Student: What is the starting design, and how does it sit? The target is neurotoxin LmNaTx17 from Lychas mucronatus: KHGYPVQYSGREKGCKIACVINNASCDGECKRRGGRAGYCYFWKLACFCEYLPNNSPTWDYKTGKCRV

The binder is this antibody Fv: VH: EVQLVESGGGLVQPDGSLRLSCAVSGYSVDSETLWNWIRQTPGKGLEWVASVDNEDITLYNPSVKGRITISRDGSKNTFYLQMNSLRAEDTAVYYCAKTSDIDDIDVIDVWGQGTLVTVSS VL: DIQLTQSPSSLSASVGDRVTITCRASKSVIQLGVNQLNWYQQKPGRAPKLLIYAASRLHSGVPSRFSGSGSGTHFTLTISSLQPEDFATYYCQQGVGSHLTFGQGTKVEIK

Backbone model:
């Protein structure tokens, strides 16, 4: 599946991963999670991953919560 | 109707500082979208400077990293560009601009009129 | 970074002429199945105005004489019959990755 990976823990658990890191950092994080590739999606200021495992946690705009 | 109005431009000495403001009407700066600064010079044309979202996540053009800070203030419905250690190459017209979602496509579609920043040589 | 190069840098044309401007990207601007390539018009002393988004979609209120085409790395903006109010500089813009970038602009002047 494709999607915005979410942080696993800490104060920002459930939040998207910010593009404050460059595209190479997004790609590395996506691959570490079992995805094929990743990049910064400018319009959300967040990392986007391609071909993640189906059970990988990703942002869902209907149920997503960040800093709640 | 959404309107953006820049202010705070002017003449500044090298190594000086300046804060630009973008007053927003017809839309909340706390809304889920991006608020952007873009500048224009005859030599470099249009150049994206910085963006901030409603959660204060920021992104900067590497050309300005470390000298420029974007921020927003929901109580004043305004967002800002703090510019420090100004150089001659920062001389430009600075536009604030809003991102919109049009048919599930994100695009910058609303711009202010611009404010001129001149760094004396 | 994706660099955008427009051709020509300037042109002169008569009212009623067909005008074509090209924009070439150093890398594909397709992201999530969308060509992240927009066109803006800027008249002297004014802010840029959105004309075309997603390579070929006409923004609301823009006259139908404007059209965009292309995909990936090669794009065109066409004005089918140039009008006096079309004097302006035209910019392409891409939104892929962590940087927005603009082409250098094409200035359109009437003969």
């Amino acid at each position: 599946k494709h999607g915005y990976p979410v942080q696993y823990s800490g104060r920002e658990k459930g939040c998207k991963i910010a593009c404050v890191i460059n595209n190479a950092s997004c790609d590395g994080e996506c691959k570490r999670r079992g995805g094929r590739a990743g990049y910064c999606y400018f319009w959300k200021l967040a990392c986007f991953c391609e071909y993640l495992p189906n059970n990988s946690p990703t942002w869902d705009y209907k149920t997503g919560k960040c800093r709640v | 109707e959404v309107q953006l109005v820049e202010s705070g431009g002017g003449l500044v000495q090298p190594d000086g500082s300046l804060r630009l403001s973008c007053a927003v009407s017809g839309y909340s700066v706390d809304s889920e979208t991006l608020w952007n600064w873009i500048r224009q010079t005859p030599g470099k044309g249009l150049e994206w400077v910085a963006s901030v979202d409603n959660e204060d996540i920021t992104l900067y053009n590497p050309s300005v990293k470390g000298r420029i800070t974007i921020s927003r203030d929901g109580s004043k419905n305004t967002f800002y560009l703090q510019m420090n250690s100004l150089r001659a190459e920062d001389t430009a017209v600075y536009y604030c601009a809003k991102t919109s979602d049009i048919d599930d496509i994100d695009v910058i579609d609303v711009w202010g009129q611009g404010t001129l920043v001149t760094v004396s040589s | 970074d994706i660099q955008l190069t427009q051709s020509p840098s300037s042109l002169s044309a008569s009212v009623g002429d067909r005008v074509t401007i090209t924009c070439r990207a150093s890398k594909s601007v397709i992201q999530l199945g969308v060509n992240q390539l927009n066109w803006y018009q800027q008249k002297p002393g004014r802010a840029p105005k959105l004309l075309i988004y997603a390579a070929s979609r006409l923004h609301s209120g823009v006259p139908s004489r404007f059209s965009g085409s292309g995909s990936g790395t090669h794009f065109t903006l066409t004005i089918s019959s140039l009008q006096p109010e079309d004097f302006a500089t035209y910019y392409c813009q891409q939104g892929v990755g962590s940087h927005l970038t603009f082409g250098q602009g094409t200035k359109v002047e009437i003969k």

Tutor: The structures are computed, and every verdict on binding comes from prediction rather than measurement. Numbering runs sequentially along each chain; binder residues carry VH or VL, and the rest are the toxin's. Both chains surround the toxin's F42 and W43, with VH also covering L45 and VL reaching Y39, Y41 and F48.

Student: The first round tries VH E32N, where glutamate has no steady contact, and VL L32M, where leucine lies against Y41 and F48. What happens?

Tutor: Computed binding goes up, and both changes enter the working design. Asparagine hydrogen-bonds to the backbone of Y61 and K62, while flexible methionine adds Y39 to its aromatic neighbours. Either could contribute.

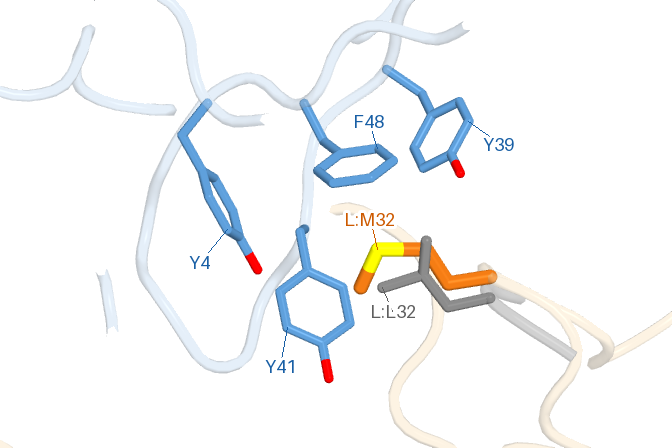
VL L32M is shown by Y39, Y41 and F48, with the old side chain gray, the new orange and the target blue. Throughout, dashed lines are the polar contacts of just the one model drawn; the text follows the consensus of the predictions, so the two can differ.

Student: What about VH N32A, at that hydrogen-bonding asparagine, with VL L100Y, where leucine touches F42 and W43?

Tutor: The modelled interaction gets much weaker, and no reliable pose emerges. Alanine cannot make those side-chain bonds, and tyrosine may crowd the toxin's rings.

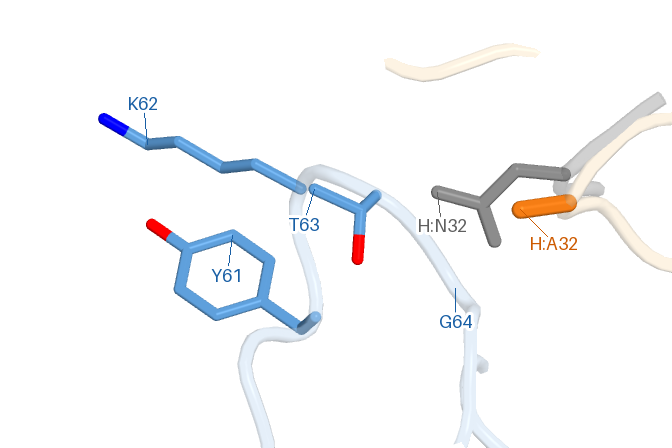
VH N32A is overlaid on the earlier pose near Y61 and K62.

Student: And VL G95Y with VL G97N? The glycines' backbones bond to W43 and F42, respectively.

Tutor: The pair scores far below the working design, with no trustworthy placement. This loop probably has little room for side chains.

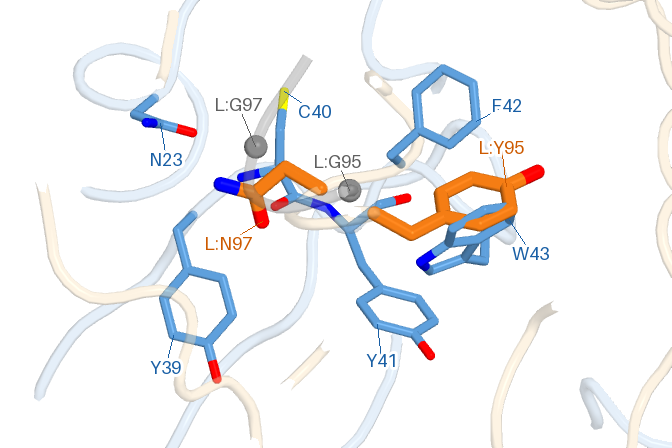
VL G95Y and VL G97N are overlaid on the earlier pose near F42 and W43.

Student: Next come VH N32R, VH D106N and VL M32F. The asparagine bonds to toxin backbone, the aspartate engages Y41, W43 and K44, and the methionine meets the aromatic patch.

Tutor: Computed binding drops sharply, leaving the pose uncertain. Added bulk or the lost salt bridge to K44 could be responsible.

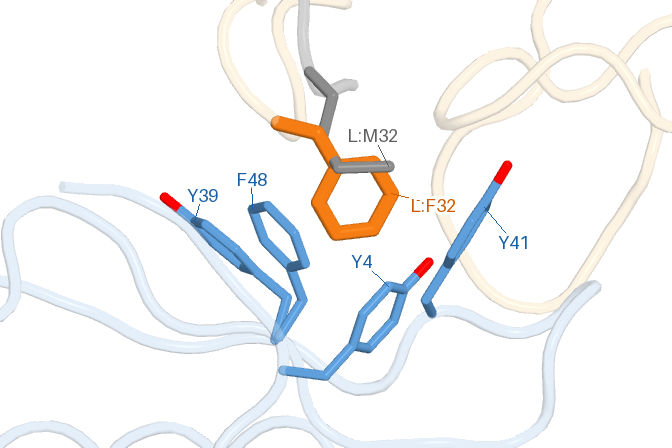
VL M32F appears beside Y39, Y41 and F48.

Student: What of VH N32D, again near Y61, with VH L34V and VL H99S? The leucine contacts F42, W43 and L45; the histidine only grazes F42.

Tutor: This is expected to enhance affinity, so all three stay. Aspartate rests on W59, valine keeps L45, and serine remains peripheral. VH E55 gains contact with C15 and K16's backbone, so the smaller valine may let VH settle differently, though no change is isolated.

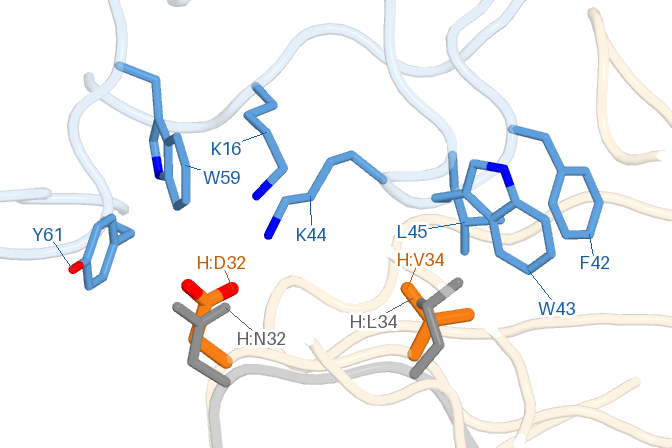
VH N32D and VH L34V appear with L45 and W59.

Student: How about VL S98G, where serine touches C40, with VL L100V, at the leucine against F42 and W43?

Tutor: The modelled interaction gets weaker. Glycine hardly reaches C40 and valine loses W43, suggesting that trimming loosens the fit.

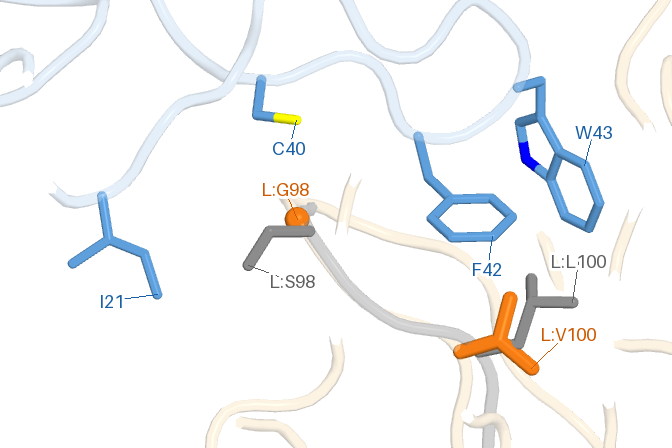
VL S98G and VL L100V appear near C40, F42 and W43.

Student: Suppose we make VH D32I, at the W59 contact, and VL G97I, at the backbone bond to F42?

Tutor: That scores far below the working design. VH I32 keeps W59 and adds T63 and G64, but VL I97 loses the F42 bond. A branched side chain may displace that loop.

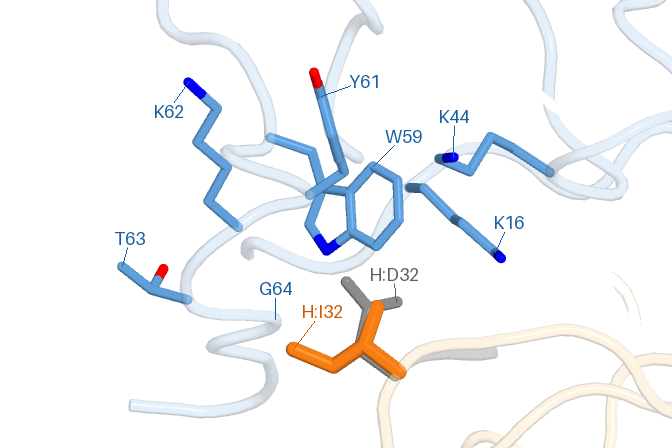
VH D32I appears near W59, T63 and G64.

Student: Then VH V107M and VH I108Y? The valine brushes W43, and the isoleucine sits against it.

Tutor: They are expected to reduce affinity greatly. Both keep similar contacts, and VH E55 loses its salt bridge to K16, which hardly explains so large a drop.

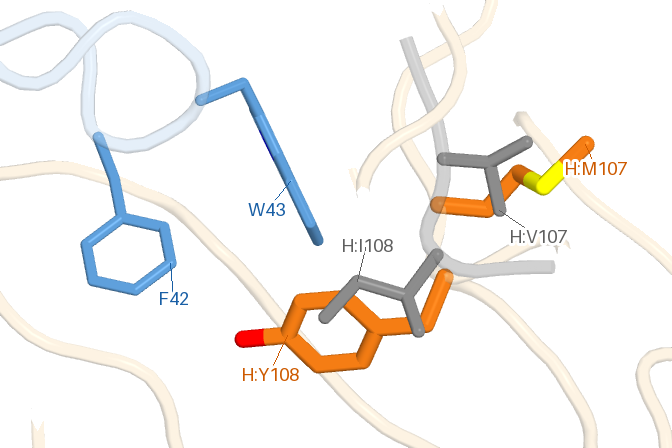
VH V107M and VH I108Y appear by F42 and W43.

Student: What if VH I108Y, beside W43, accompanies VH E55L? That glutamate engages C15, K16, W59, C66 and R67.

Tutor: Computed binding holds about level, and the working design stands. Leucine loses K16 but retains W59, C66 and R67; tyrosine still meets W43. This casts suspicion on VH V107M in the previous round, unless the leucine offsets a cost of tyrosine.

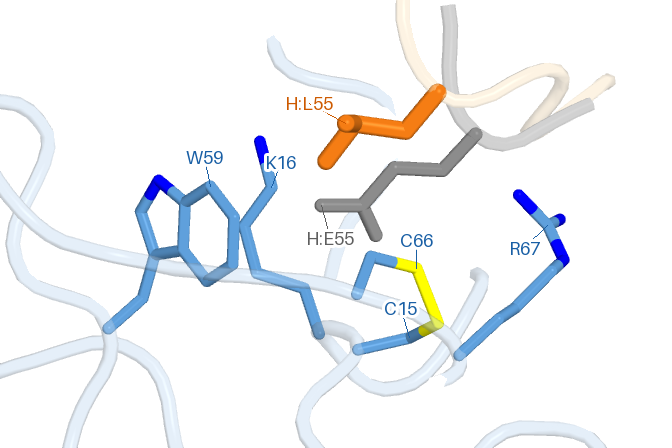
VH E55L appears among K16, W59 and C66.

Student: And VH E55Y, at that same glutamate, with VL G97V, at the glycine bonded to F42?

Tutor: The modelled interaction becomes far weaker. Tyrosine lies against K16, W59 and C66 without the salt bridge, and valine loses the F42 bond. Once more, glycine seems important, although it never changes alone.

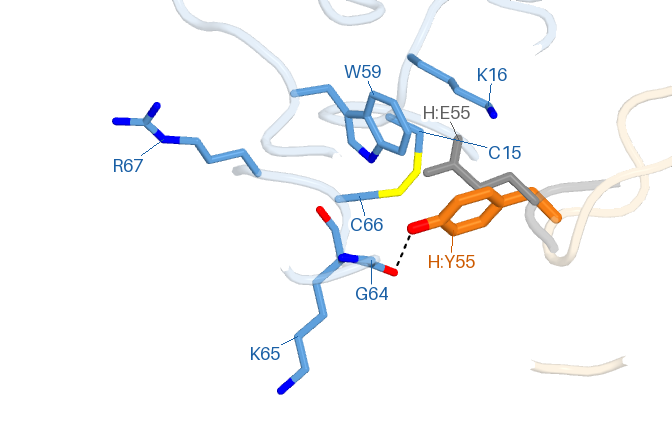
VH E55Y appears with K16, W59 and C66.

Student: How do VH V34I and VL G95S fare? Valine touches L45, and glycine's backbone bonds to W43.

Tutor: Computed binding goes down. Both new side chains reach W43, serine with a hydrogen bond, but VH D32 loses W59 and VH E55 loses C15. Extra bulk centrally may shift the outer contacts.

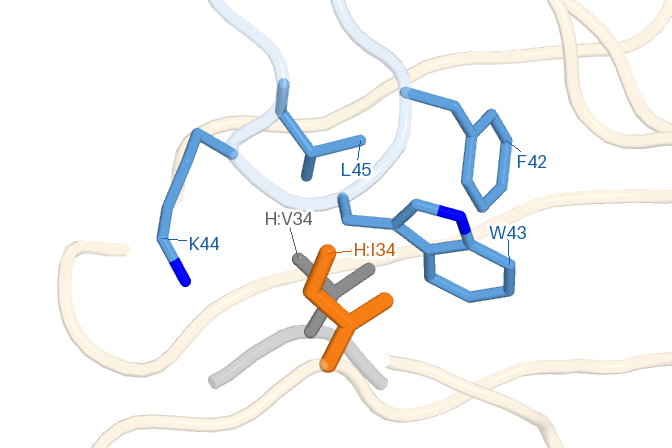
VH V34I appears beside W43 and L45.

Student: Now VH D56Y, where aspartate skims R67, with VL S98D, where serine contacts C40?

Tutor: The pair scores above the working design and is carried forward. Tyrosine lies against E12, C15 and A18, hydrogen-bonding to Q7 and the backbone of K16 and A18. VL D98 simply keeps C40, so the likelier contributor is tyrosine, whose ring and hydroxyl suit a partly polar patch.

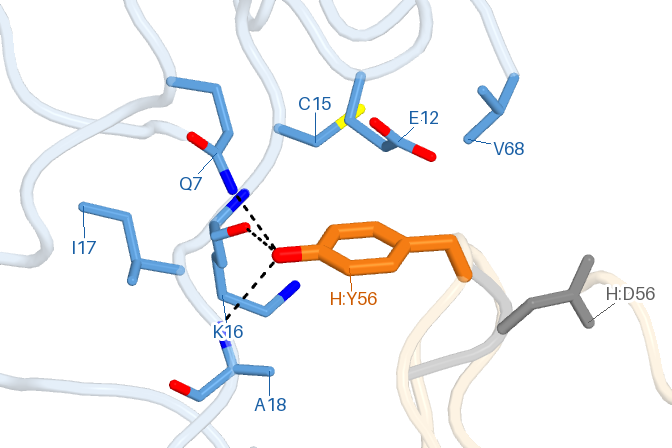
VH D56Y appears with Q7, E12, C15, K16 and A18.

Student: What about VH D106I and VL G95D? The aspartate bonds to Y41 and touches W43; the glycine bonds to W43.

Tutor: Computed binding falls steeply. Both replacements contact W43, but the Y41 bond disappears. Placing a charge against F42 and W43 may also be costly.

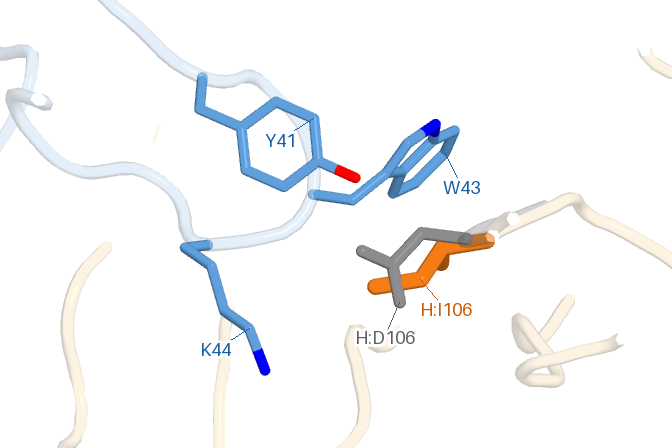
VH D106I appears near Y41, W43 and K44.

Student: And VH Y56E, at the tyrosine spanning Q7 to A18, with VH L59V, where leucine touches F42 and L45?

Tutor: A large reduction in affinity is expected. Glutamate leaves tyrosine's patch, valine loses F42, and VL G97's bond to F42 goes too. Both sites probably suffer.

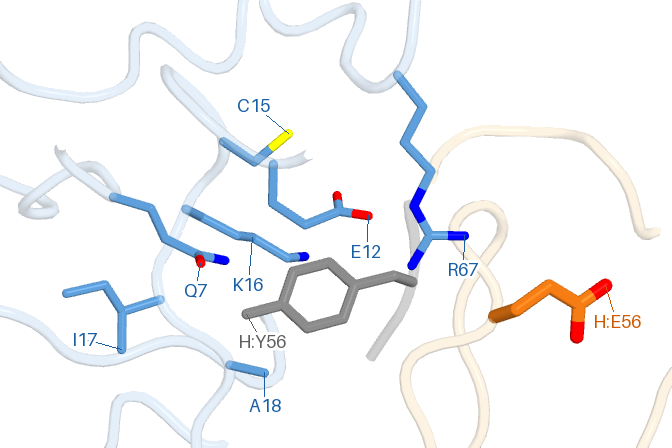
VH Y56E appears with Q7, E12, A18 and R67.

Student: What if that tyrosine changes through VH Y56H, alongside VH I57V, where isoleucine meets K16, A18 and L45?

Tutor: This scores far below the working design. Histidine makes no lasting contact, and valine loses K16. A smaller ring apparently cannot supply tyrosine's reach.

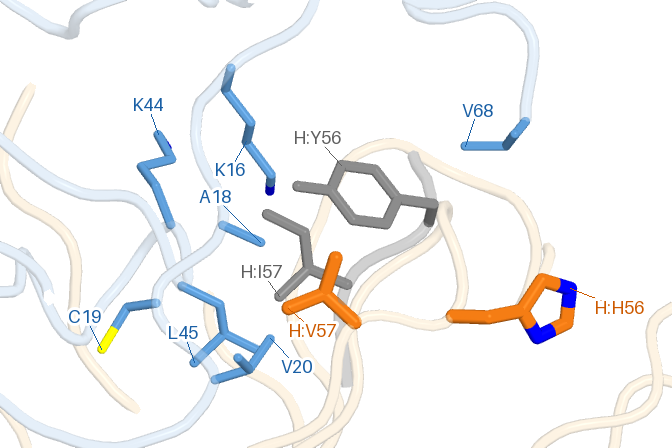
VH Y56H and VH I57V appear near K16, A18 and L45.

Student: Consider VH E55Y with VH D106F, replacing the acids that bond to K16 and Y41, respectively.

Tutor: The modelled interaction weakens. Tyrosine reaches V68, and phenylalanine spreads to K44 and Y61, but the acids' polar bonds vanish. Broader packing seemingly fails to compensate.

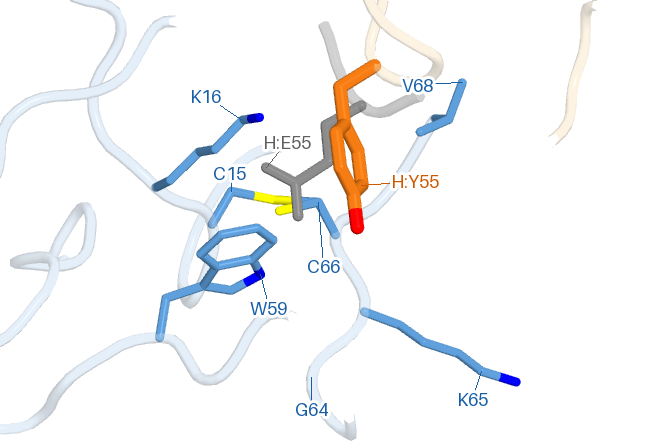
VH E55Y appears by K16, W59, C66 and V68.

Student: And VH D32L with VH D106Y? The first aspartate now pairs with K44 and touches W59 and Y61; the second bonds to Y41.

Tutor: Computed binding goes down. Leucine touches only T63, while tyrosine meets Y41, W43 and K44 without the hydrogen bond. Losing acids near positively charged K44 plausibly hurts.

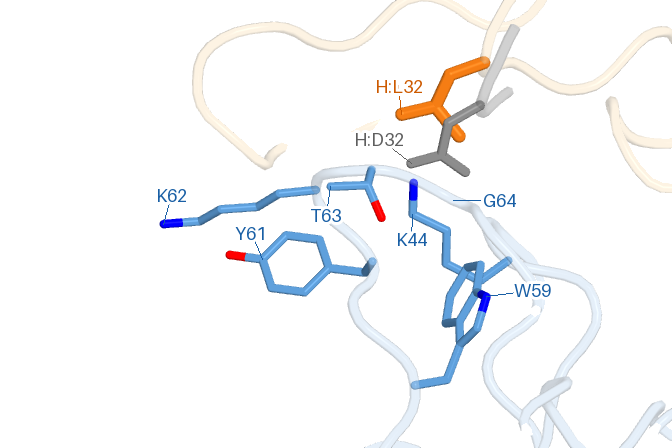
VH D32L appears near K44, W59, Y61 and T63.

Student: Which design comes out best overall?

Tutor: The one carrying VH E32D, VH L34V, VH D56Y, VL L32M, VL S98D and VL H99S. It scores far above the start, with a confidently predicted interface: VH: EVQLVESGGGLVQPDGSLRLSCAVSGYSVDSDTVWNWIRQTPGKGLEWVASVDNEYITLYNPSVKGRITISRDGSKNTFYLQMNSLRAEDTAVYYCAKTSDIDDIDVIDVWGQGTLVTVSS VL: DIQLTQSPSSLSASVGDRVTITCRASKSVIQMGVNQLNWYQQKPGRAPKLLIYAASRLHSGVPSRFSGSGSGTHFTLTISSLQPEDFATYYCQQGVGDSLTFGQGTKVEIK

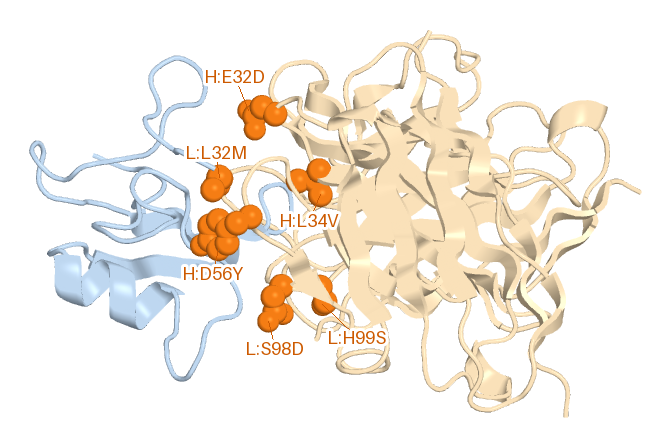
The final complex shows the target in pale blue, the binder in pale orange and changed side chains as orange spheres.

Student: So what does this target want from a binder?

Tutor: The predictions favor a close hydrophobic fit around F42, W43 and L45, supplied by VH V34, VH W48, VH I57, VH L59, VH I108 and VL L100. They favor glycines at VL 95 and VL 97 for backbone bonding, and methionine at VL 32 against the aromatic patch. Around that core, they favor tyrosine at VH 56, aspartate at VH 32 near K44, and aspartate at VH 106 bonding to Y41. Glutamate at VH 55 suits K16, though leucine appears tolerable.

Since the changes come in groups, individual roles remain inferences. Still, the predictions argue against adding side chains at those glycines, shortening VH L59 or VL L100, replacing VH Y56, or trading the aspartates' polar bonds for bulk.